# Tuning an antibody Fv against a cyanobacterial mobilization protein

The surface covered by this antibody consisted of two helical stretches and their connecting loop on a mobilization protein from Cyanophyceae. All structures and binding effects described here were computed, not measured, however plausible they seem.

Target sequence: MSISRPKRIVVYVSEAEAKAIKQAAKPTKSASFLRRLGLCPPPVLVSHRDLYSHLSRLNKALADLGERYAATAPDSLLQDLRELHQSNLEIQRTLTPVIQGEDNYDHQDG

Starting Fv: VH: QVQLQESGPGLVKPSETLSLTCTVSGFSISNYNGHWVRQAPGKGLEWLGVIYKKGSTYYNTPFTSRLTISVDTSKNQFSLKLSSVTAADTAVYYCARGDFITLDHWGQGTLVTVSS VL: EIVLTQSPDFQSVTPKEKVTITCRASQSVVFYLHWYQQKPDQSPKLLIKHAKRLESGIPSRFSGSGSGTDFTLTINSLEAEDAATYYCQQNFNYPLTFGQGTKLEIK

Modelled complex:
């Protein structure tokens, strides 16, 4: 069921901001993307800092598991553990600038 | 009996392309990753890159613009091409197989000299 | 890129003695650290994978230990045939890297 949307909100952005918003919106249109974000505020159950910490704990568990069985486990299992560990590190790398940006934002008005 | 053997010209002129082939037997290259490693005279081991059994490749950073690794599964071979060579590329070149990036079987190595 | 630094670069040892070679990684490789032996004019041979798993056919006098950044290869009673250069290698991150090597000679 579609809703009539006769109102317009105008947002002025730089060229760099427009490009970033368009990329983030794919495959949807920028207007739909922005409306979705504005109507569905971000969840507050797990902070980005908390997620980073949970991934660190998971990676320690993967390392401990692999070390316990390194002498006897199939090489394919140890490779899977490596891939999971690396996937978690990649997620942590994407979180670092977000956490830093959140810290910087808290001081923007000061 | 798992065997790998490098073949190709032992002398290559500067600025030309170094081309080597690794012929494997005792296993199908389609089930393993193929690696190239080199060792300059009197020096340590340097990993060049890998071709995965799925056909994708990964090259060590200094070689990304010059190195091509390819596979011919019908001939049970994988190959190395290194373009624009200099004297610094003089080395013994090894092919090796990896199941999960451990290099468990190696060829005997072939010396390639880059000289005018 | 993960740099592996071996110590010592060179060691002259008496047969039957215990030899210890270390490998230090610039960042954690967890347990994804492997040891190779290279005798003169031969290709490298895998000795130990995943820090401590002895490869099939390798004598039990060889052992490996360590995790994270600090790893050790031990030869408990050196044989004359163990004169070789030893390399550590990591496959935790690309590119794969080797240590600079440790050359063992027999006195």
């Amino acid at each position: 069921m579609s809703i009539s949307r006769p109102k317009r909100i105008v947002v002025y952005v730089s060229e760099a901001e427009a490009k970033a918003i368009k990329q983030a919106a794919k495959p949807t249109k920028s207007a739909s993307f922005l409306r979705r974000l504005g109507l569905c505020p971000p969840p507050v159950l797990v902070s980005h800092r908390d997620l980073y910490s949970h991934l660190s704990r998971l990676n320690k568990a993967l390392a401990d598991l692999g070390e316990r069985y390194a002498a006897t486990a199939p090489d394919s299992l140890l490779q899977d553990l490596r891939e999971l560990h690396q996937s978690n590190l990649e997620i942590q790398r994407t979180l670092t600038p977000v956490i830093q940006g959140e810290d910087n934002y808290d001081h923007q008005d000061g | 009996q798992v065997q790998l053997q490098e073949s190709g010209p032992g002398l290559v002129k500067p600025s030309e392309t170094l081309s080597l082939t690794c012929t494997v037997s005792g296993f199908s290259i389609s089930n393993y990753n193929g690696h190239w490693v080199r060792q300059a005279p009197g020096k340590g081991l340097e990993w060049l890159g890998v071709i995965y059994k799925k056909g994708s490749t990964y090259y060590n950073t200094p070689f990304t613009s010059r190195l091509t690794i390819s596979v011919d599964t019908s001939k049970n071979q994988f190959s190395l091409k290194l373009s624009s060579v200099t004297a610094a590329d003089t080395a013994v070149y090894y092919c090796a197989r990896g199941d999960f990036i451990t290099l468990d079987h190696w060829g005997q190595g072939t010396l390639v000299t880059v000289s005018s | 890129e993960i740099v592996l630094t071996q110590s010592p670069d060179f060691q002259s040892v008496t047969p039957k003695e215990k030899v210890t070679i270390t490998c230090r990684a610039s960042q954690s490789v967890v347990f994804y650290l492997h040891w190779y032996q290279q005798k003169p004019d031969q290709s490298p041979k895998l000795l130990i994978k995943h820090a401590k798993r002895l490869e099939s056919g390798i004598p039990s006098r060889f052992s490996g230990s360590g995790s994270g950044t600090d790893f050790t290869l031990t030869i408990n009673s050196l044989e004359a045939e163990d004169a070789a250069t030893y390399y550590c290698q990591q496959n935790f991150n690309y590119p794969l890297t080797f240590g600079q090597g440790t050359k063992l000679e027999i006195k």

Antibody residues carry the prefix H: (heavy chain) or L: (light chain), and target residues have none. Numbering runs sequentially along each chain.

## L:F31M

In CDR-L1, L:F31 rested against G66, E67, A70 and L78. The methionine design scored above the start and became the current lead. L:M31 kept these contacts except A70, while hydrogen bonds from L:S67 to E67 and L:N93 to Q86 disappeared. The contacts did not explain the gain, though a flexible side chain may have fitted more comfortably.

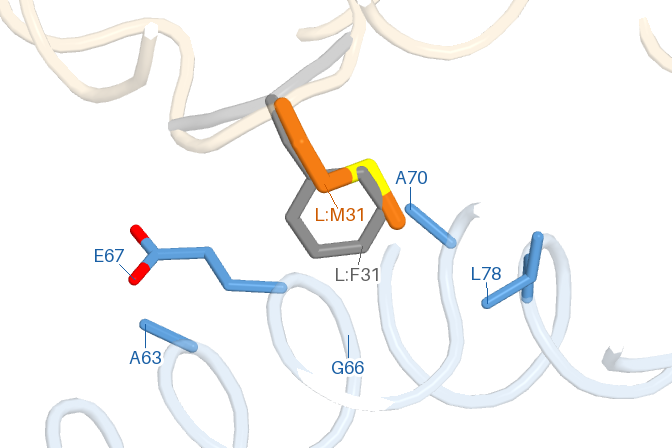
L:F31M beside G66, E67, A70 and L78, with the old side chain gray, the new one orange and target residues blue. The close-ups each come from a single predicted structure, whose polar contacts are dashed; a bond that most other predictions lack is treated as absent in the text.

## H:F100H

The ring of H:F100 in CDR-H3 lay against D75, S76 and Q79. Histidine was predicted to be beneficial and was carried forward. It touched D75 and S76, a polar patch that probably suited a polar ring better than a hydrophobic one.

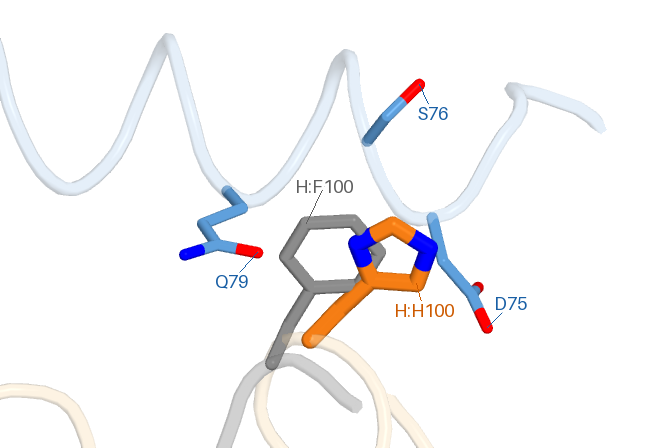
H:F100H with D75, S76 and Q79.

## L:M31F and L:N93D

In the current lead, L:M31 contacted G66, E67, A70 and L78, and L:N93 touched Q86. Restoring phenylalanine while introducing aspartate was expected to reduce affinity. L:D93 still met Q86, but L:F31 missed A70 and L:S67 left E67. This design alone could not separate the two mutations.

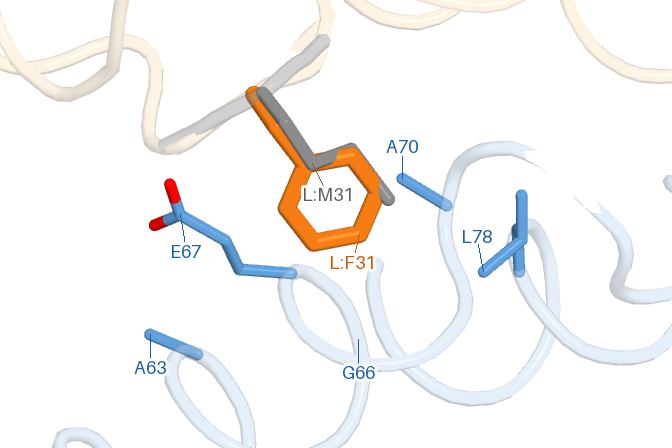
L:M31F near G66, E67, A70 and L78.

## L:H50S

L:H50 in CDR-L2 leaned on L78. Shortening it to serine was predicted to be neutral, so histidine stayed. Serine only grazed A70 and L78, while H:I101 gained contact with D75, perhaps compensating.

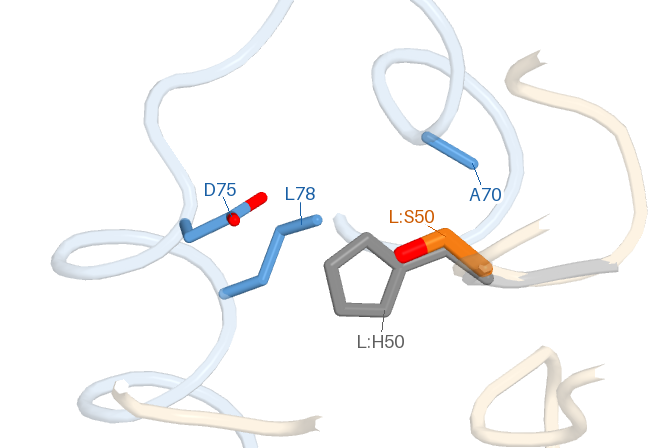
L:H50S with A70, D75 and L78.

## H:I101Y and L:V30R

This design enlarged both H:I101, which touched Q79, and L:V30, which touched A63 and E67. It scored far below the current lead and could not be placed reliably on the target. Either larger side chain may have crowded the interface.

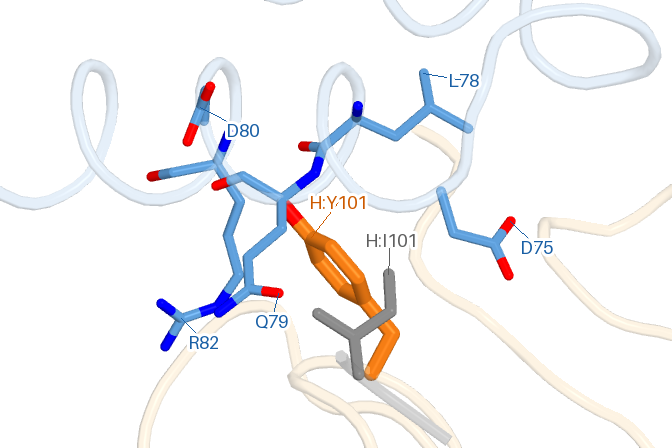
H:I101Y near L78, Q79 and R82, overlaid on the earlier design's pose.

## L:Y32L and L:F92G

L:Y32 hydrogen-bonded to the backbone of L78 and R82 and lay against R82. L:F92 covered H85, Q86 and L89, its backbone bonding to R82 and Q86. Replacing both rings was predicted to be strongly deleterious. No dependable binding geometry emerged, plausibly because leucine lacks tyrosine's hydroxyl and glycine has no side chain to pack.

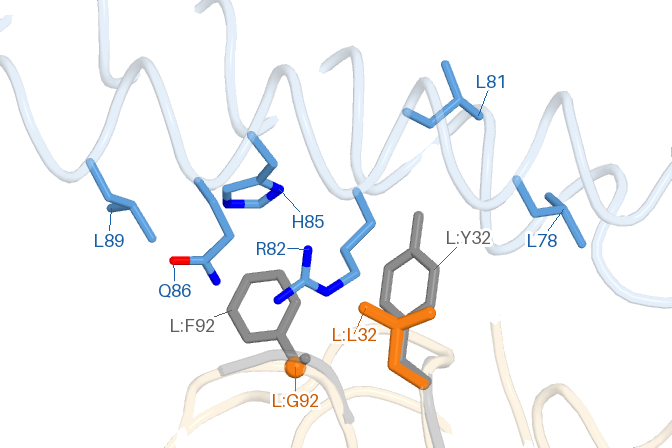
L:Y32L and L:F92G with L78, R82, H85, Q86 and L89, superimposed on the earlier pose.

## L:M31F

Here phenylalanine alone replaced L:M31, the neighbor of G66, E67, A70 and L78. The design scored below the current lead. The ring reached the same residues, suggesting that methionine's advantage lay in shape or flexibility. The earlier loss alongside L:N93D therefore need not have come from aspartate.

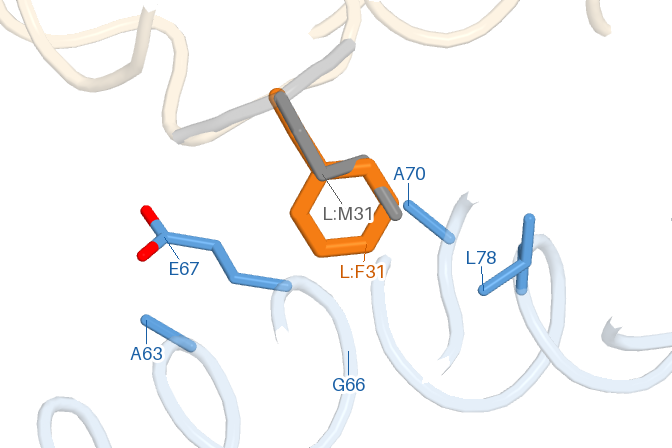
L:M31F against G66, E67, A70 and L78.

## L:M31L and L:Y32R

These mutations altered L:M31, lying between the first helix and L78, and L:Y32, bonded to the backbone of L78 and R82. A large drop in affinity was predicted, and the pose was uncertain. Arginine may have been repelled by R82 or failed to replace tyrosine's bonds, although leucine could also have contributed.

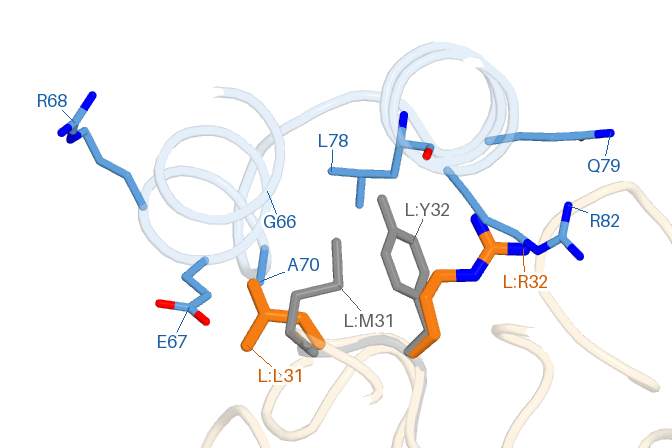
L:M31L and L:Y32R near E67, L78 and R82, placed on the earlier pose.

## L:M31V and L:N91K

Valine replaced L:M31 beside G66, E67, A70 and L78, and lysine replaced L:N91, whose backbone bonded to R82. The pair was predicted to be deleterious. The backbone bond survived, but valine fell short of L78. That gap, or a positive charge near R82, could have been responsible.

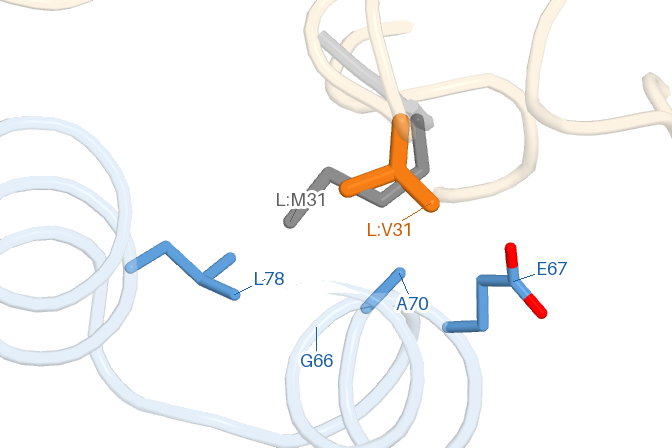
L:M31V with G66, E67, A70 and L78.

## L:K52G and L:R53K

L:K52 merely brushed E67. L:R53 hydrogen-bonded to the loop backbone at A70, A71 and A73, rested on A71 and formed a salt bridge with D75. The double mutant scored level with the current lead and was not adopted. Glycine made no lasting contact, while lysine lost the backbone bonds but retained A71 packing and the salt bridge, hinting that charge mattered more.

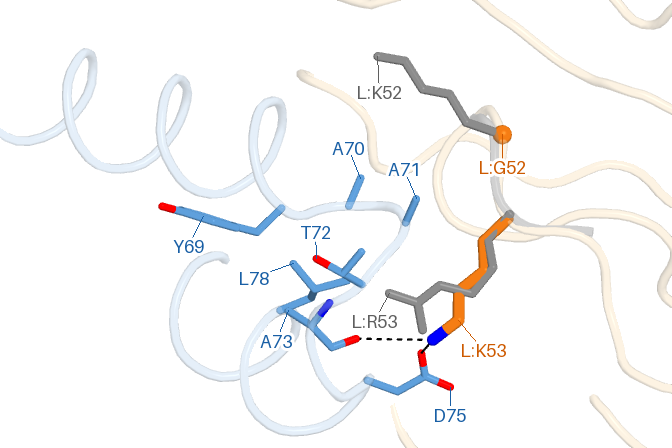
L:K52G and L:R53K beside the A70–A73 loop and D75.

## L:Y94F

L:Y94 in CDR-L3 made only glancing contact with R82. Removing its hydroxyl was expected to leave affinity about unchanged, and tyrosine was retained. Phenylalanine was equally peripheral, so the hydroxyl apparently contributed little.

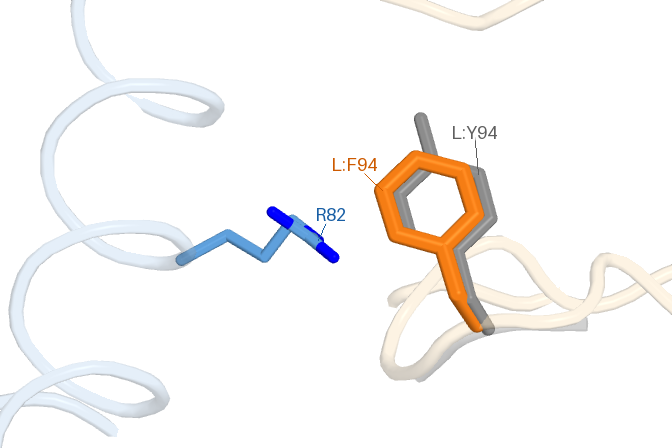
L:Y94F next to R82.

## L:R53Y

Tyrosine took the place of L:R53, which linked the loop backbone with D75. This mutation was predicted to be deleterious. The ring settled on A70 and A71 without the backbone bonds or salt bridge, and L:S67 lost E67. Since lysine had been tolerated, the missing charge was the likelier cause.

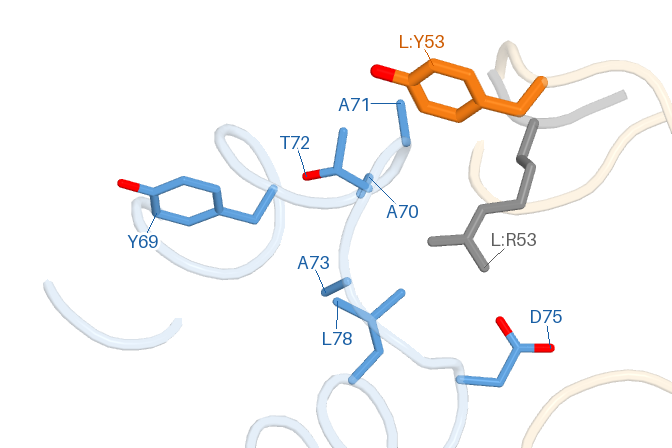
L:R53Y with A70, A71, A73 and D75.

## L:H50Y and L:R53W

Larger aromatics replaced L:H50, on L78, and L:R53, on the loop and D75. The design fell far below the current lead. L:Y50 touched A70 and L78 and hydrogen-bonded to D75, while L:W53 lay on A70 and A71 without arginine's polar bonds. L:M31 also lost L78 and L:S67 lost E67, suggesting that bulk had disturbed neighboring contacts.

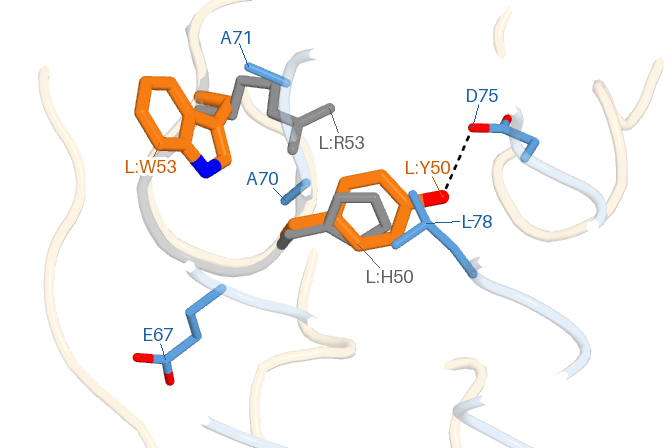
L:H50Y and L:R53W near A70, A71, D75 and L78, with the old binder overlaid on the new pose.

## L:Y32A and L:N93T

This design trimmed L:Y32, the partner of L78 and R82, and exchanged L:N93, which touched Q86. It was expected to reduce affinity sharply, and no convincing complex was obtained. Every design lacking L:Y32 had behaved this way, implicating the tyrosine, although it was never mutated alone.

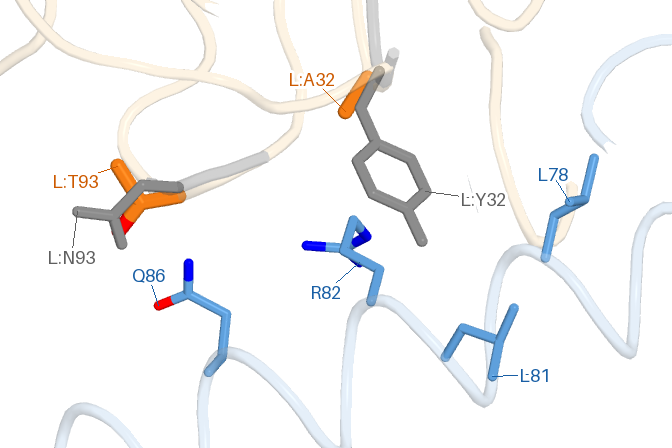
L:Y32A and L:N93T with L78, R82 and Q86.

## L:N91H and L:N93S

Both CDR-L3 asparagines changed: L:N91, bonded through its backbone to R82, and L:N93, resting on Q86. The pair was expected to enhance affinity, and this design became the current lead. Histidine preserved the backbone bond, serine only skimmed R82 and Q86, and L:R53 gained contact with T72. These shifts did not clearly explain the gain, and neither mutation could be credited alone.

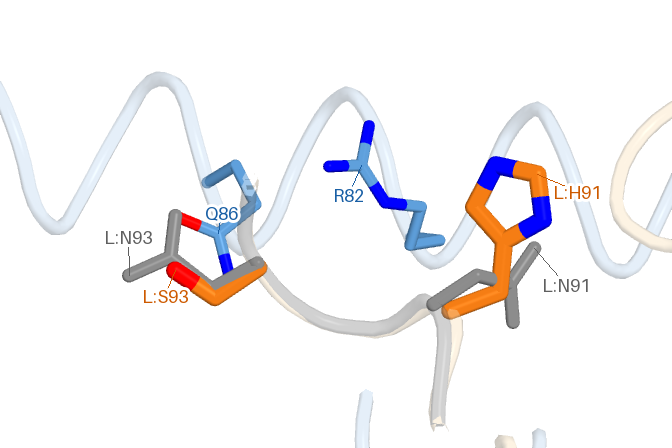
L:N91H and L:N93S beside R82 and Q86.

## L:F92I and L:S93H

Isoleucine replaced L:F92, which spanned H85, Q86 and L89, and histidine replaced L:S93, in light contact with R82 and Q86. The prediction was strongly deleterious. L:I92 kept only the backbone bond to R82. L:H93 touched and hydrogen-bonded to Q86, but probably could not make up for the lost aromatic packing.

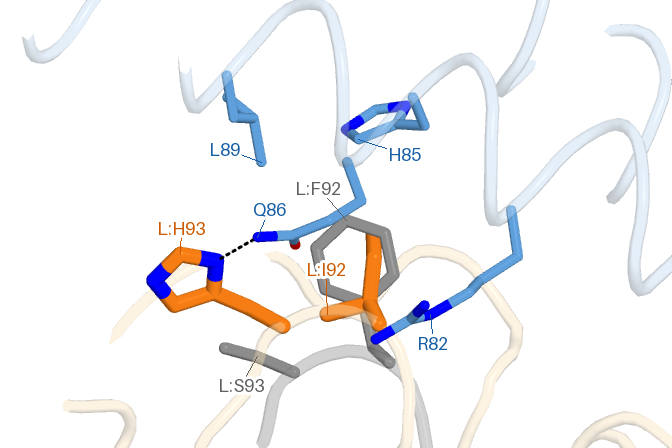
L:F92I and L:S93H with R82, H85, Q86 and L89.

## H:H100T

In the current lead, H:H100 contacted D75, S76 and Q79. Threonine scored below it. Only the Q79 contact remained, and L:R53 lost T72. The shorter side chain seemed unable to span the patch.

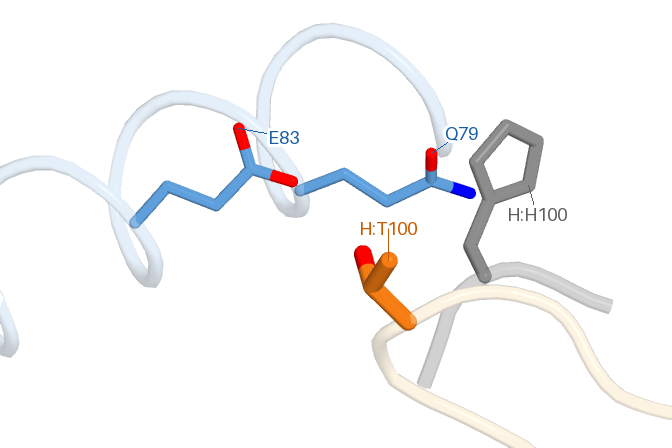
H:H100T near Q79 and E83, with the old binder superimposed on the new pose.

## H:H100S

Serine was also substituted for H:H100, facing D75, S76 and Q79. It was predicted to reduce affinity. Again only Q79 was retained, and L:R53 lost T72. Polarity without histidine's reach appeared insufficient.

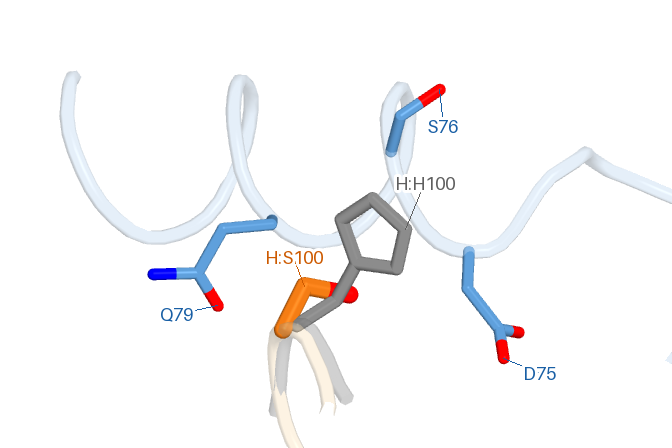
H:H100S with D75, S76 and Q79.

## The overall best design

The best design carried H:F100H, L:F31M, L:N91H and L:N93S. It scored far above the start, and its interface was modelled with moderate confidence.

Final Fv: VH: QVQLQESGPGLVKPSETLSLTCTVSGFSISNYNGHWVRQAPGKGLEWLGVIYKKGSTYYNTPFTSRLTISVDTSKNQFSLKLSSVTAADTAVYYCARGDHITLDHWGQGTLVTVSS VL: EIVLTQSPDFQSVTPKEKVTITCRASQSVVMYLHWYQQKPDQSPKLLIKHAKRLESGIPSRFSGSGSGTDFTLTINSLEAEDAATYYCQQHFSYPLTFGQGTKLEIK

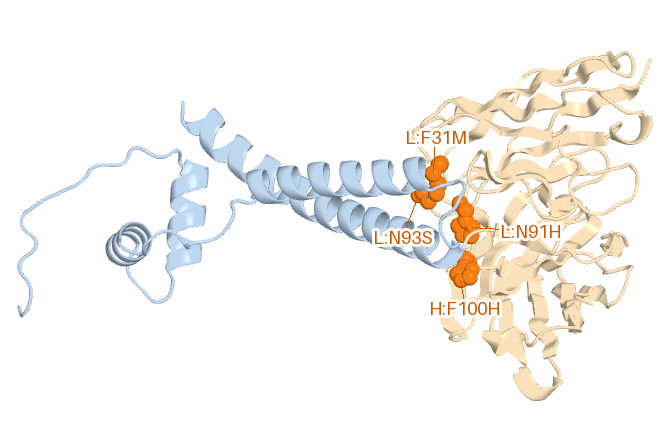
The final complex, with the target pale blue, the binder pale orange and side chains that differ from the start as orange spheres.

## What this target wanted from a binder

Along the second helix, the predictions favored aromatic anchors: tyrosine at L:32 for the backbone of L78 and R82, and phenylalanine at L:92 across H85, Q86 and L89. Both conclusions rested on paired mutations. Near the loop they favored a positive side chain at L:53, which joined L:K49 in pairing with D75.

Fit mattered around these anchors. Flexible methionine was preferred at L:31, histidine offered both polarity and reach at H:100, and L:H91 with L:S93 was favored as a pair. Serine at L:50 and phenylalanine at L:94 were tolerated without benefit.

The predictions argued against removing the aromatic anchors, putting an uncharged ring at L:53, shortening H:100, or enlarging H:101 and L:30 together.